Researcher: The target is a LysR substrate binding domain-containing protein from Actinomycetes: MVTPAVRVLVRHRPDVSVRLMRTSWHDQVEVVHDGRVDVSIVRLPVDQRGLTVRPLFTEPRVVVVPAGHRLAGKESVSVTELADEHLLQDPAAVPEWRDIALELRKRDRPEVPHVNSVEEKLELVAAGAGISILPLSTATFYNRQDVIGIPVEDIGPNQVCLAWLATRRSPLIDAFVDAAASLLP

The starting nanobody, numbered sequentially along its chain, is: EVQLLESGGGLVQPGGSLRLSCAASGRTDDIQLTGWFRQAPGKGREFVATIAGGRGVAYYGDSVKGRFTISRDNSKNTAYLQMNSLRAEDTAVYYCAARVVVSDKVGDPALYDYWGQGTQVTVSS

Co-folded model of the target and the binder:
């Protein structure tokens, strides 16, 4: 995703040096405010105060479950069918799950262990420790036989955006944004 | 370029089964979704099913849920549509389609980049 946009930018501006930094959902905005990156690729929802946020694309979300899970044979599920599952990610990342009415929940949710990577999250899913709601591209990239992805029919897509400081005016940021937009249909 | 070749269509009685195949050739590395649309005479293209990735997350149109199954053999660059419990309203030309971008509109024919020539499925007693 990012690599094609970097190639376009460097082709037009060969004098520019580009450094890539991997972020998580938790720090994707913080790295912009702290000056660690010039532009971040963010997956909504995020706190947009002080940022310019430019949409790039959207993609479907799926729930990943262990291969033997009660839902694994279904063609799709409602988010409410997941109310009593243990979500292996910050609930703020999935407001639709977080905001399920309490009367639809039958047990307390255990505290989520700190998980540093998608790979580690999928190990926990495979072990039956919980579920995760992931973008379709993520679920298909980390293709595992012990984990099944199922469409979630009643939540919106994951929105992918570029974010940078709202007060910053940079021809290089503009060029990168234009390069990224040029790669989309 | 990507070329898509459908096979497996034909005449079948109500309640019967057919399996369609879609073989992809050419620059297939960028394909993210492979699926099927169908078109009955005088109607627009209706979404049938699409599949993402190797093991594949599958999406189905409402009219075929529970009856059709899409699958993919990545080593052969071939998608399959298993059609069971066929009905007269399933009669249509079935088109294989592929797209290079993943978006929330997996069933929108306008977003598919490559199309096959179509194969006729006729369900008739």
């Amino acid at each position: 995703m990012v690599t094609p946009a970097v190639r376009v930018l460097v082709r037009h501006r060969p004098d520019v040096s580009v450094r890539l930094m991997r972020t998580s959902w938790h720090d994707q905005v913080e790295v912009v405010h702290d000056g660690r990156v010039d532009v971040s690729i963010v997956r909504l929802p995020v706190d947009q105060r002080g940022l310019t946020v430019r949409p790039l694309f959207t993609e479907p979300r799926v729930v990943v479950v262990p291969a033997g899970h009660r839902l694994a044979g279904k063609e799709s599920v409602s988010v409410t069918e997941l109310a009593d599952e243990h979500l292996l990610q910050d609930p703020a990342a999935v407001p639709e799950w977080r905001d399920i009415a309490l009367e639809l929940r039958k047990r307390d949710r255990p505290e989520v262990p700190h998980v540093n990577s998608v790979e580690e999250k999928l190990e926990l899913v495979a072990a039956g420790a919980g579920i995760s709601i992931l973008p379709l591209s993520t679920a298909t990239f980390y293709n595992r036989q012990d984990v099944i992805g199922i469409p979630v029919e009643d939540i919106g897509p994951n929105q992918v955006c570029l974010a940078w400081l709202a007060t910053r005016r940079s021809p290089l940021i503009d060029a990168f944004v234009d390069a990224a937009a040029s790669l989309l249909p | 370029e990507v070329q898509l070749l459908e096979s497996g269509g034909g005449l079948v009685q109500p309640g019967g089964s057919l399996r369609l195949s879609c073989a992809a050739s050419g620059r297939t590395d960028d394909i993210q979704l492979t699926g099927w649309f169908r078109q009955a005479p005088g109607k627009g293209r209706e979404f049938v099913a699409t599949i993402a990735g190797g093991r594949g997350v599958a999406y189905y149109g409402d009219s075929v849920k529970g009856r059709f199954t899409i699958s993919r053999d990545n080593s052969k660059n071939t998608a399959y549509l298993q059609m069971n419990s066929l009905r007269a309203e399933d009669t249509a030309v079935y088109y294989c389609a592929a797209r290079v971008v993943v978006s929330d509109k997996v069933g929108d024919p306008a977003l598919y980049d490559y199309w096959g020539q179509g194969t006729q499925v006729t369900v008739s007693s």

Modeller: All structures and binding effects here are computed, and would need experiments to confirm them.

Researcher: How does Q32Y, in the binder's CDR1, rate for binding?

Modeller: Beneficial, the prediction says. Gln32 has no lasting contact, whereas Tyr32 hydrogen-bonds to target Glu59 and rests against Leu136 and Ser137. Tyrosine probably suits this spot by offering both a packing ring and a polar tip. The mutation is carried forward.

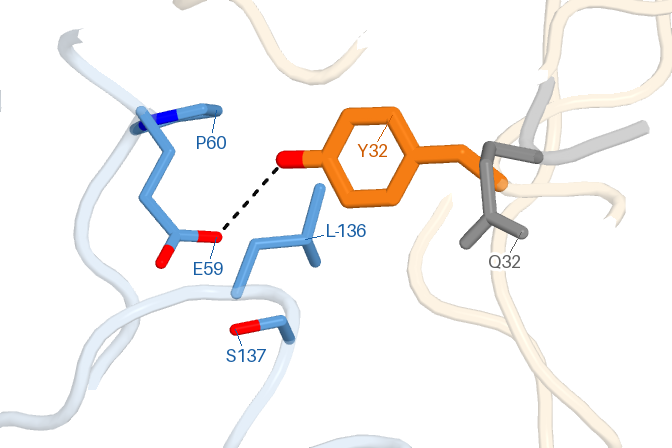
Q32Y, with the old side chain gray, the new one orange, and target Glu59, Pro60, Leu136 and Ser137 blue. Here and below, any dashes link polar atoms that lie close in one sampled model; the description keeps to bonds found in a majority of the models.

Researcher: Could S103N, in CDR3, weaken the interaction?

Modeller: Unlikely; predicted binding stays similar. Serine and asparagine both just graze target Thr58, Glu59 and Pro60, so this polar swap seems to matter little. Ser103 stays.

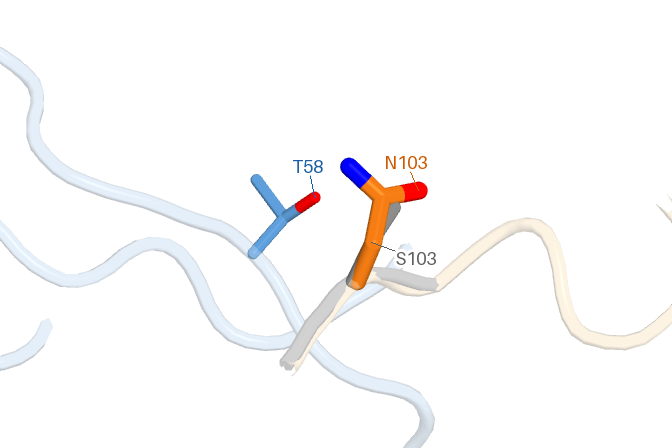
S103N beside target Thr58.

Researcher: Does the V102Y design, also changed in CDR3, hold the target more tightly?

Modeller: Seemingly not; its predicted grip loosens greatly. Val102 lies against Phe57 and Glu59 on a target strand. The tyrosine design cannot be placed reliably, perhaps because the ring is too bulky, so valine stays.

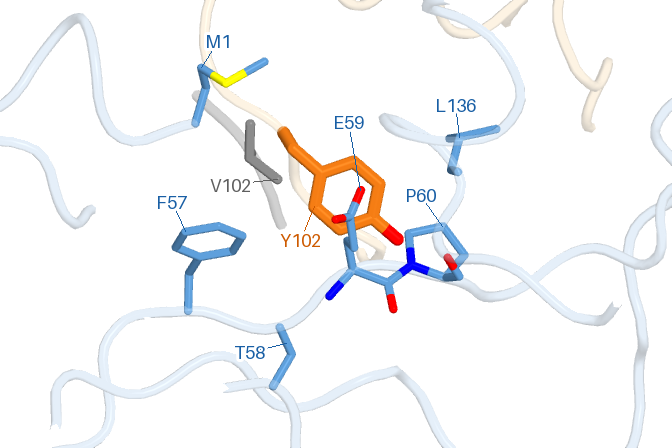
V102Y overlaid on the earlier pose, near target Phe57, Thr58 and Glu59.

Researcher: Pick the word for binding with Y32V: stronger or weaker?

Modeller: Weaker than the best design so far, by prediction. Valine loses the hydrogen bond to target Glu59 and the contacts with Leu136 and Ser137. It lacks a hydroxyl and is presumably too short to reach them.

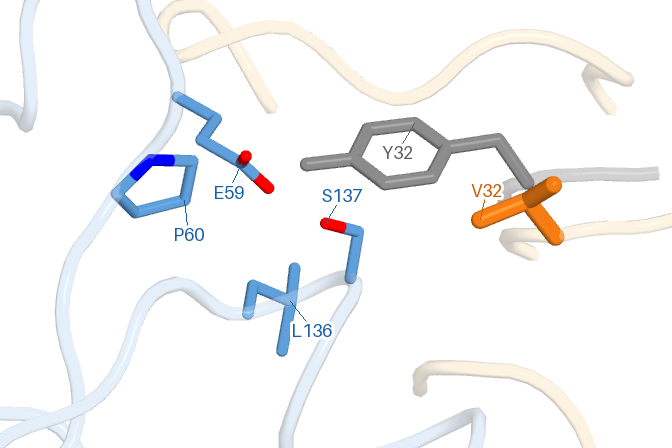
Y32V with target Glu59, Leu136 and Ser137.

Researcher: If we make V102W, do we lose affinity?

Modeller: Yes, predicted affinity falls steeply. Valine's fit against target Phe57 and Glu59 gives way to an uncertain binding arrangement. As with tyrosine, the likely problem is too little room for an aromatic ring.

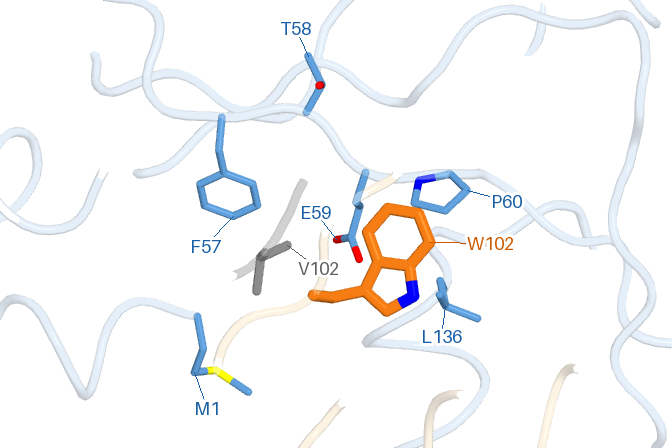
V102W overlaid on the earlier pose, near target Phe57, Glu59 and Pro60.

Researcher: Rate D104G, in CDR3, for its effect on binding.

Modeller: Very harmful, as modelled. Gly104 keeps the main-chain hydrogen bond with target Thr58, but loses aspartate's additional bond to it and the packing against Thr58, Glu59 and Pro157. Binder Tyr32 also loses its bond to target Glu59. The aspartate may steady a loop that glycine leaves too flexible.

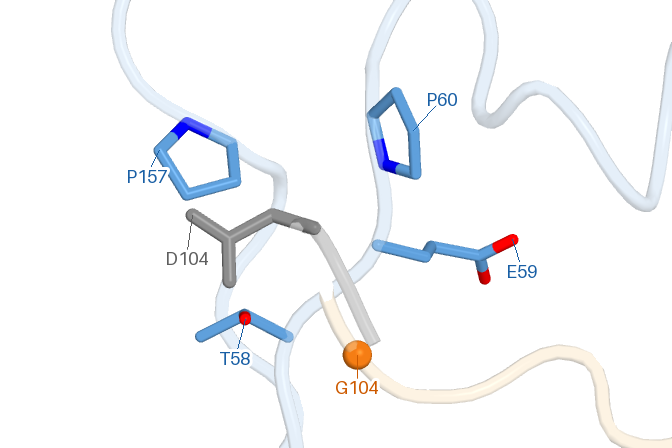
D104G with target Thr58, Glu59 and Pro157.

Researcher: Could Y32N weaken the interaction?

Modeller: Yes, it is expected to weaken it greatly. Asparagine holds none of tyrosine's contacts, and binder Val102 shifts from target Phe57 and Glu59 to Leu136. With glutamine also failing to engage, polarity alone seems insufficient here.

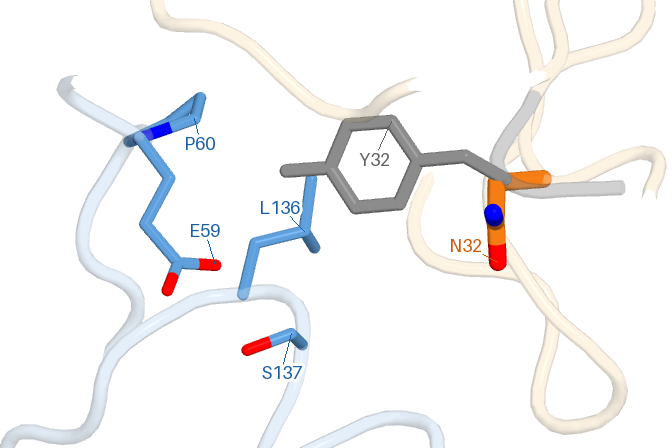
Y32N with target Glu59, Leu136 and Ser137.

Researcher: Does V101T, in CDR3, give a tighter hold?

Modeller: Seemingly not; the computed hold is much looser. Both residues touch target Pro185, so the contacts don't explain the drop. Replacing a methyl with a hydroxyl may be costly beside a nonpolar ring.

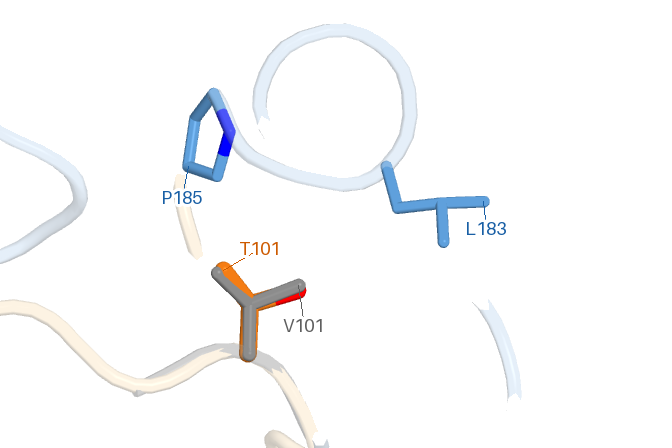
V101T with target Leu183 and Pro185.

Researcher: Stronger or weaker with Y59A, in CDR2?

Modeller: Far weaker, in the prediction. Binder Tyr59 covers target Pro60, Leu136 and Pro151, and with alanine no dependable complex emerges. A methyl group probably cannot span that nonpolar patch.

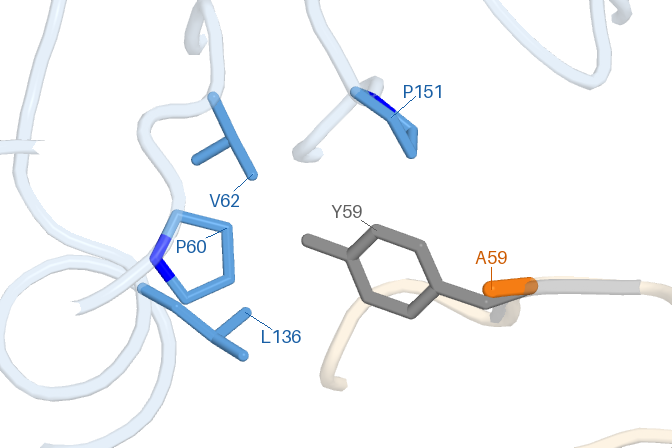
Y59A overlaid on the earlier pose, near target Pro60, Leu136 and Pro151.

Researcher: If we make A52K, in CDR2, do we lose affinity?

Modeller: Yes, computed affinity drops sharply. Ala52 sits against Leu136 and Thr140 on a target helix, while the lysine design has no trustworthy placement. A long, charged side chain is probably hard to accommodate there.

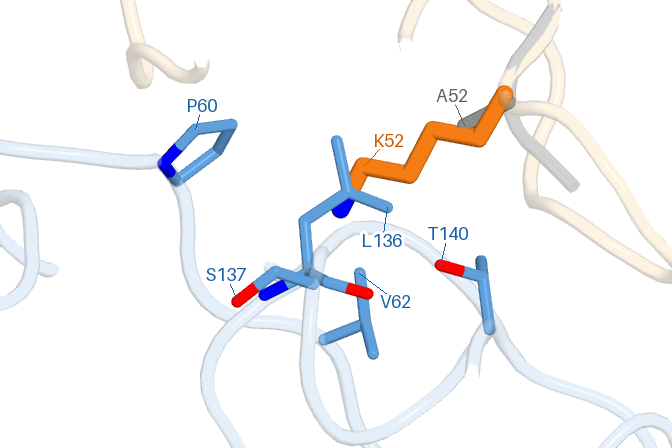
A52K overlaid on the earlier pose, near target Leu136, Ser137 and Thr140.

Researcher: How would you rate Y59D?

Modeller: Very harmful to predicted binding. As with alanine, the binder's position becomes uncertain. Both mutations remove the ring that meets target Pro60, Leu136 and Pro151, and aspartate's charge may be a further burden. The best design so far still carries only Q32Y.

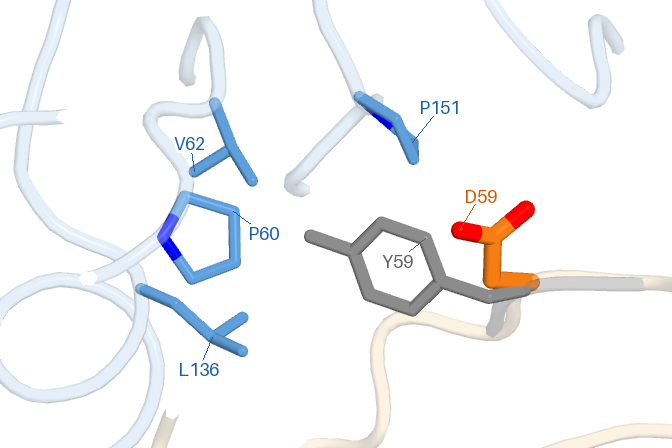
Y59D overlaid on the earlier pose, near target Pro60, Leu136 and Pro151.

Researcher: Could R55I, in CDR2, weaken the interaction?

Modeller: Unlikely; it is predicted to strengthen it greatly. Arg55 lies against target loop residues Asn143 and Arg144. Ile55 instead nestles among Leu122, Ala139, Tyr142, Val147 and Ile148, and its backbone hydrogen-bonds to those of Ala139 and Tyr142. Binder framework residue Asn74 also gains a hydrogen bond to target Asn143, and binder Val57 meets target Val62.

The likely explanation is that isoleucine fills a hydrophobic pocket ill suited to a charge, bringing the backbones close enough to pair. This becomes the best design so far.

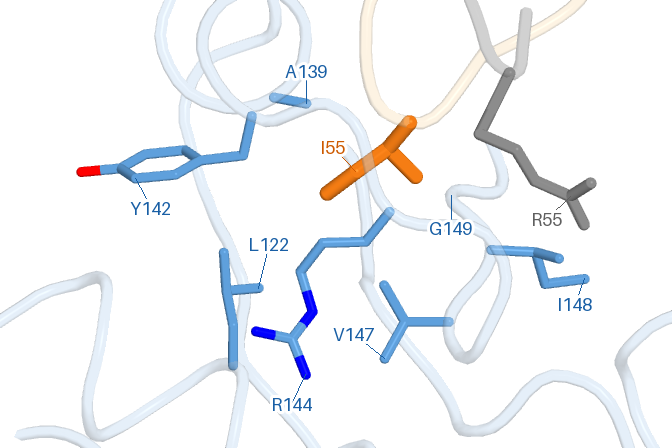
R55I with target Leu122, Ala139, Tyr142, Val147 and Ile148.

Researcher: With Ile55 in place, does V102Y hold on more tightly?

Modeller: Seemingly not; its modelled grip is again far looser. Valine still meets target Phe57 and Glu59, and tyrosine again leaves the complex unresolved. The CDR2 gain apparently cannot offset a poor fit in CDR3.

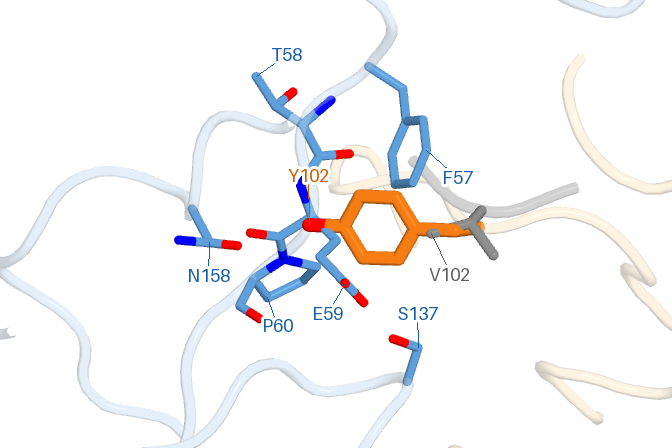
V102Y overlaid on the earlier pose, near target Phe57, Glu59 and Ser137.

Researcher: Which word fits L111R, in CDR3: stronger or weaker?

Modeller: Neither; predicted binding is about equal. Leu111 touches target Pro185, while arginine finds no consistent partner, which suggests that this leucine contact is dispensable. With nothing gained, Leu111 stays.

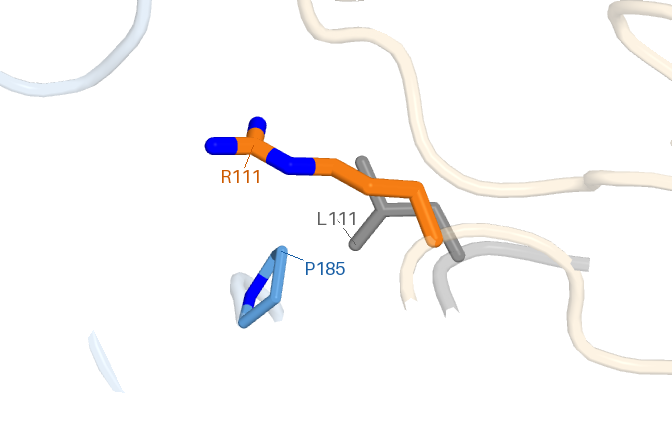
L111R beside target Pro185.

Researcher: If we make L33F, in CDR1, do we lose affinity?

Modeller: Yes, predicted affinity falls. Phenylalanine presses against target Leu136, which leucine only brushes. However, binder Tyr32 loses its hydrogen bond to target Glu59, and binder Asn74 its packing against target Asn143. The new contact seems to cost more than it returns.

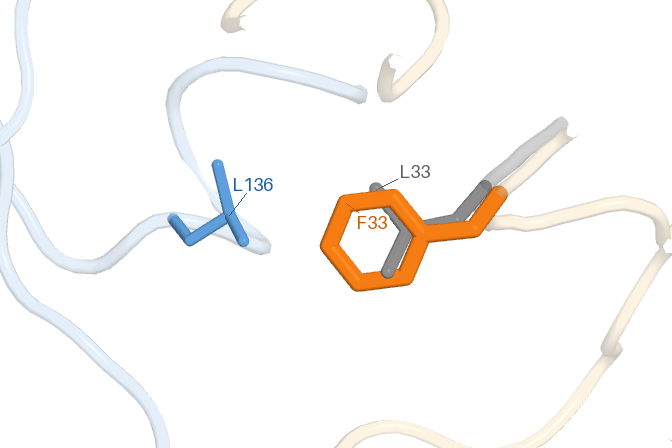
L33F beside target Leu136.

Researcher: Rate A52Y as a change to binding.

Modeller: Very harmful, by prediction. Tyr52 keeps alanine's contact with target Leu136 and adds Thr140, but binder Tyr32 loses its hold on target Glu59, Leu136 and Ser137. The new ring probably crowds Tyr32 out. Together with the lysine result, this suggests that position 52 needs to be small.

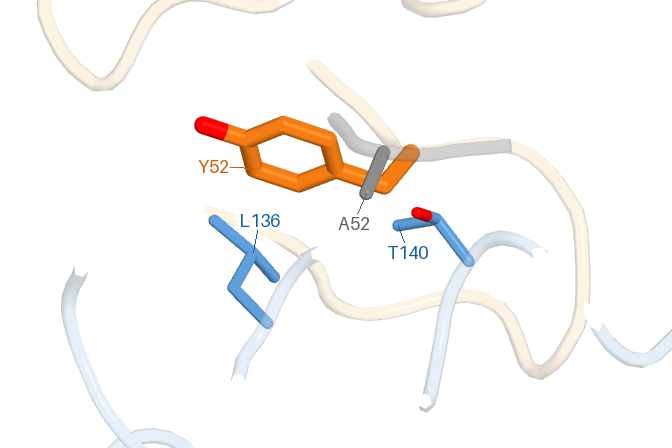
A52Y with target Leu136 and Thr140.

Researcher: Could V102I weaken the interaction?

Modeller: Unlikely; it is expected to stay similar. Isoleucine meets target Phe57 and Glu59 as valine does, so the site appears to accept a slightly larger branched side chain, unlike the aromatic rings. Val102 is retained.

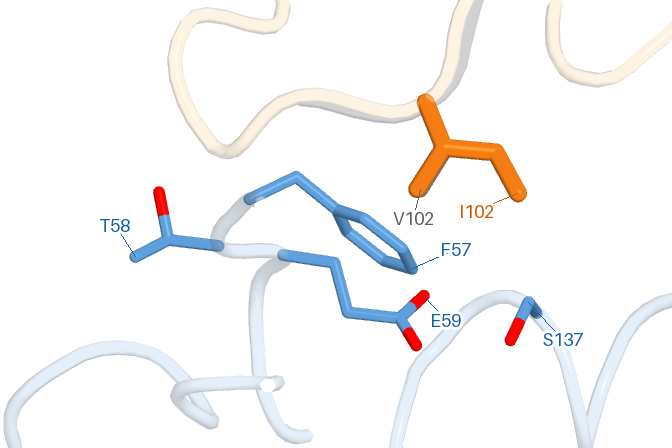
V102I with target Phe57, Thr58, Glu59 and Ser137.

Researcher: Which design is best overall?

Modeller: The one with Q32Y and R55I, which has a confidently modelled interface and is predicted to bind far better than the start: EVQLLESGGGLVQPGGSLRLSCAASGRTDDIYLTGWFRQAPGKGREFVATIAGGIGVAYYGDSVKGRFTISRDNSKNTAYLQMNSLRAEDTAVYYCAARVVVSDKVGDPALYDYWGQGTQVTVSS

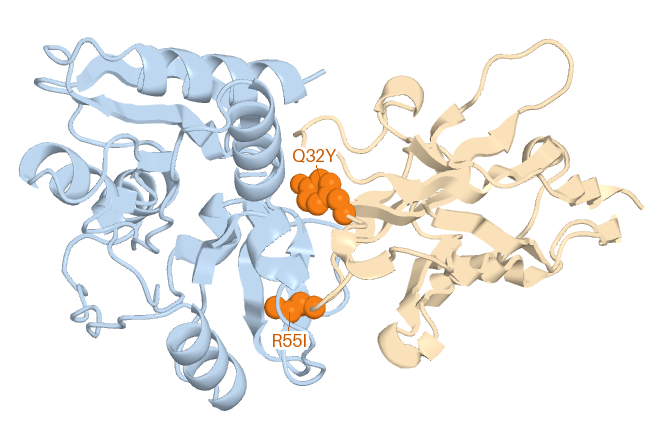
The final complex, with the target pale blue, the binder pale orange, and the Q32Y and R55I side chains as orange spheres.

Researcher: So what does this target want from a binder?

Modeller: The predictions favor a hydrophobic side chain like isoleucine at binder position 55, in the pocket around target Leu122, Tyr142 and Val147, and tyrosine at 32, bridging target Glu59 and the Leu136 helix. They also favor a small residue at 52 and the tyrosine ring at 59, both against target Leu136. In CDR3, they prefer nonpolar valine at 101, valine or isoleucine at 102, and aspartate at 104 to bond with target Thr58. Binder positions 103 and 111 look more forgiving, though each has only one mutation as evidence.

They argue against aromatics at 102, bulk at 52, phenylalanine at 33, threonine at 101, and smaller side chains at 32, 59 or 104. Around target Leu136 especially, an added contact appears to be a poor trade if it disturbs binder Tyr32.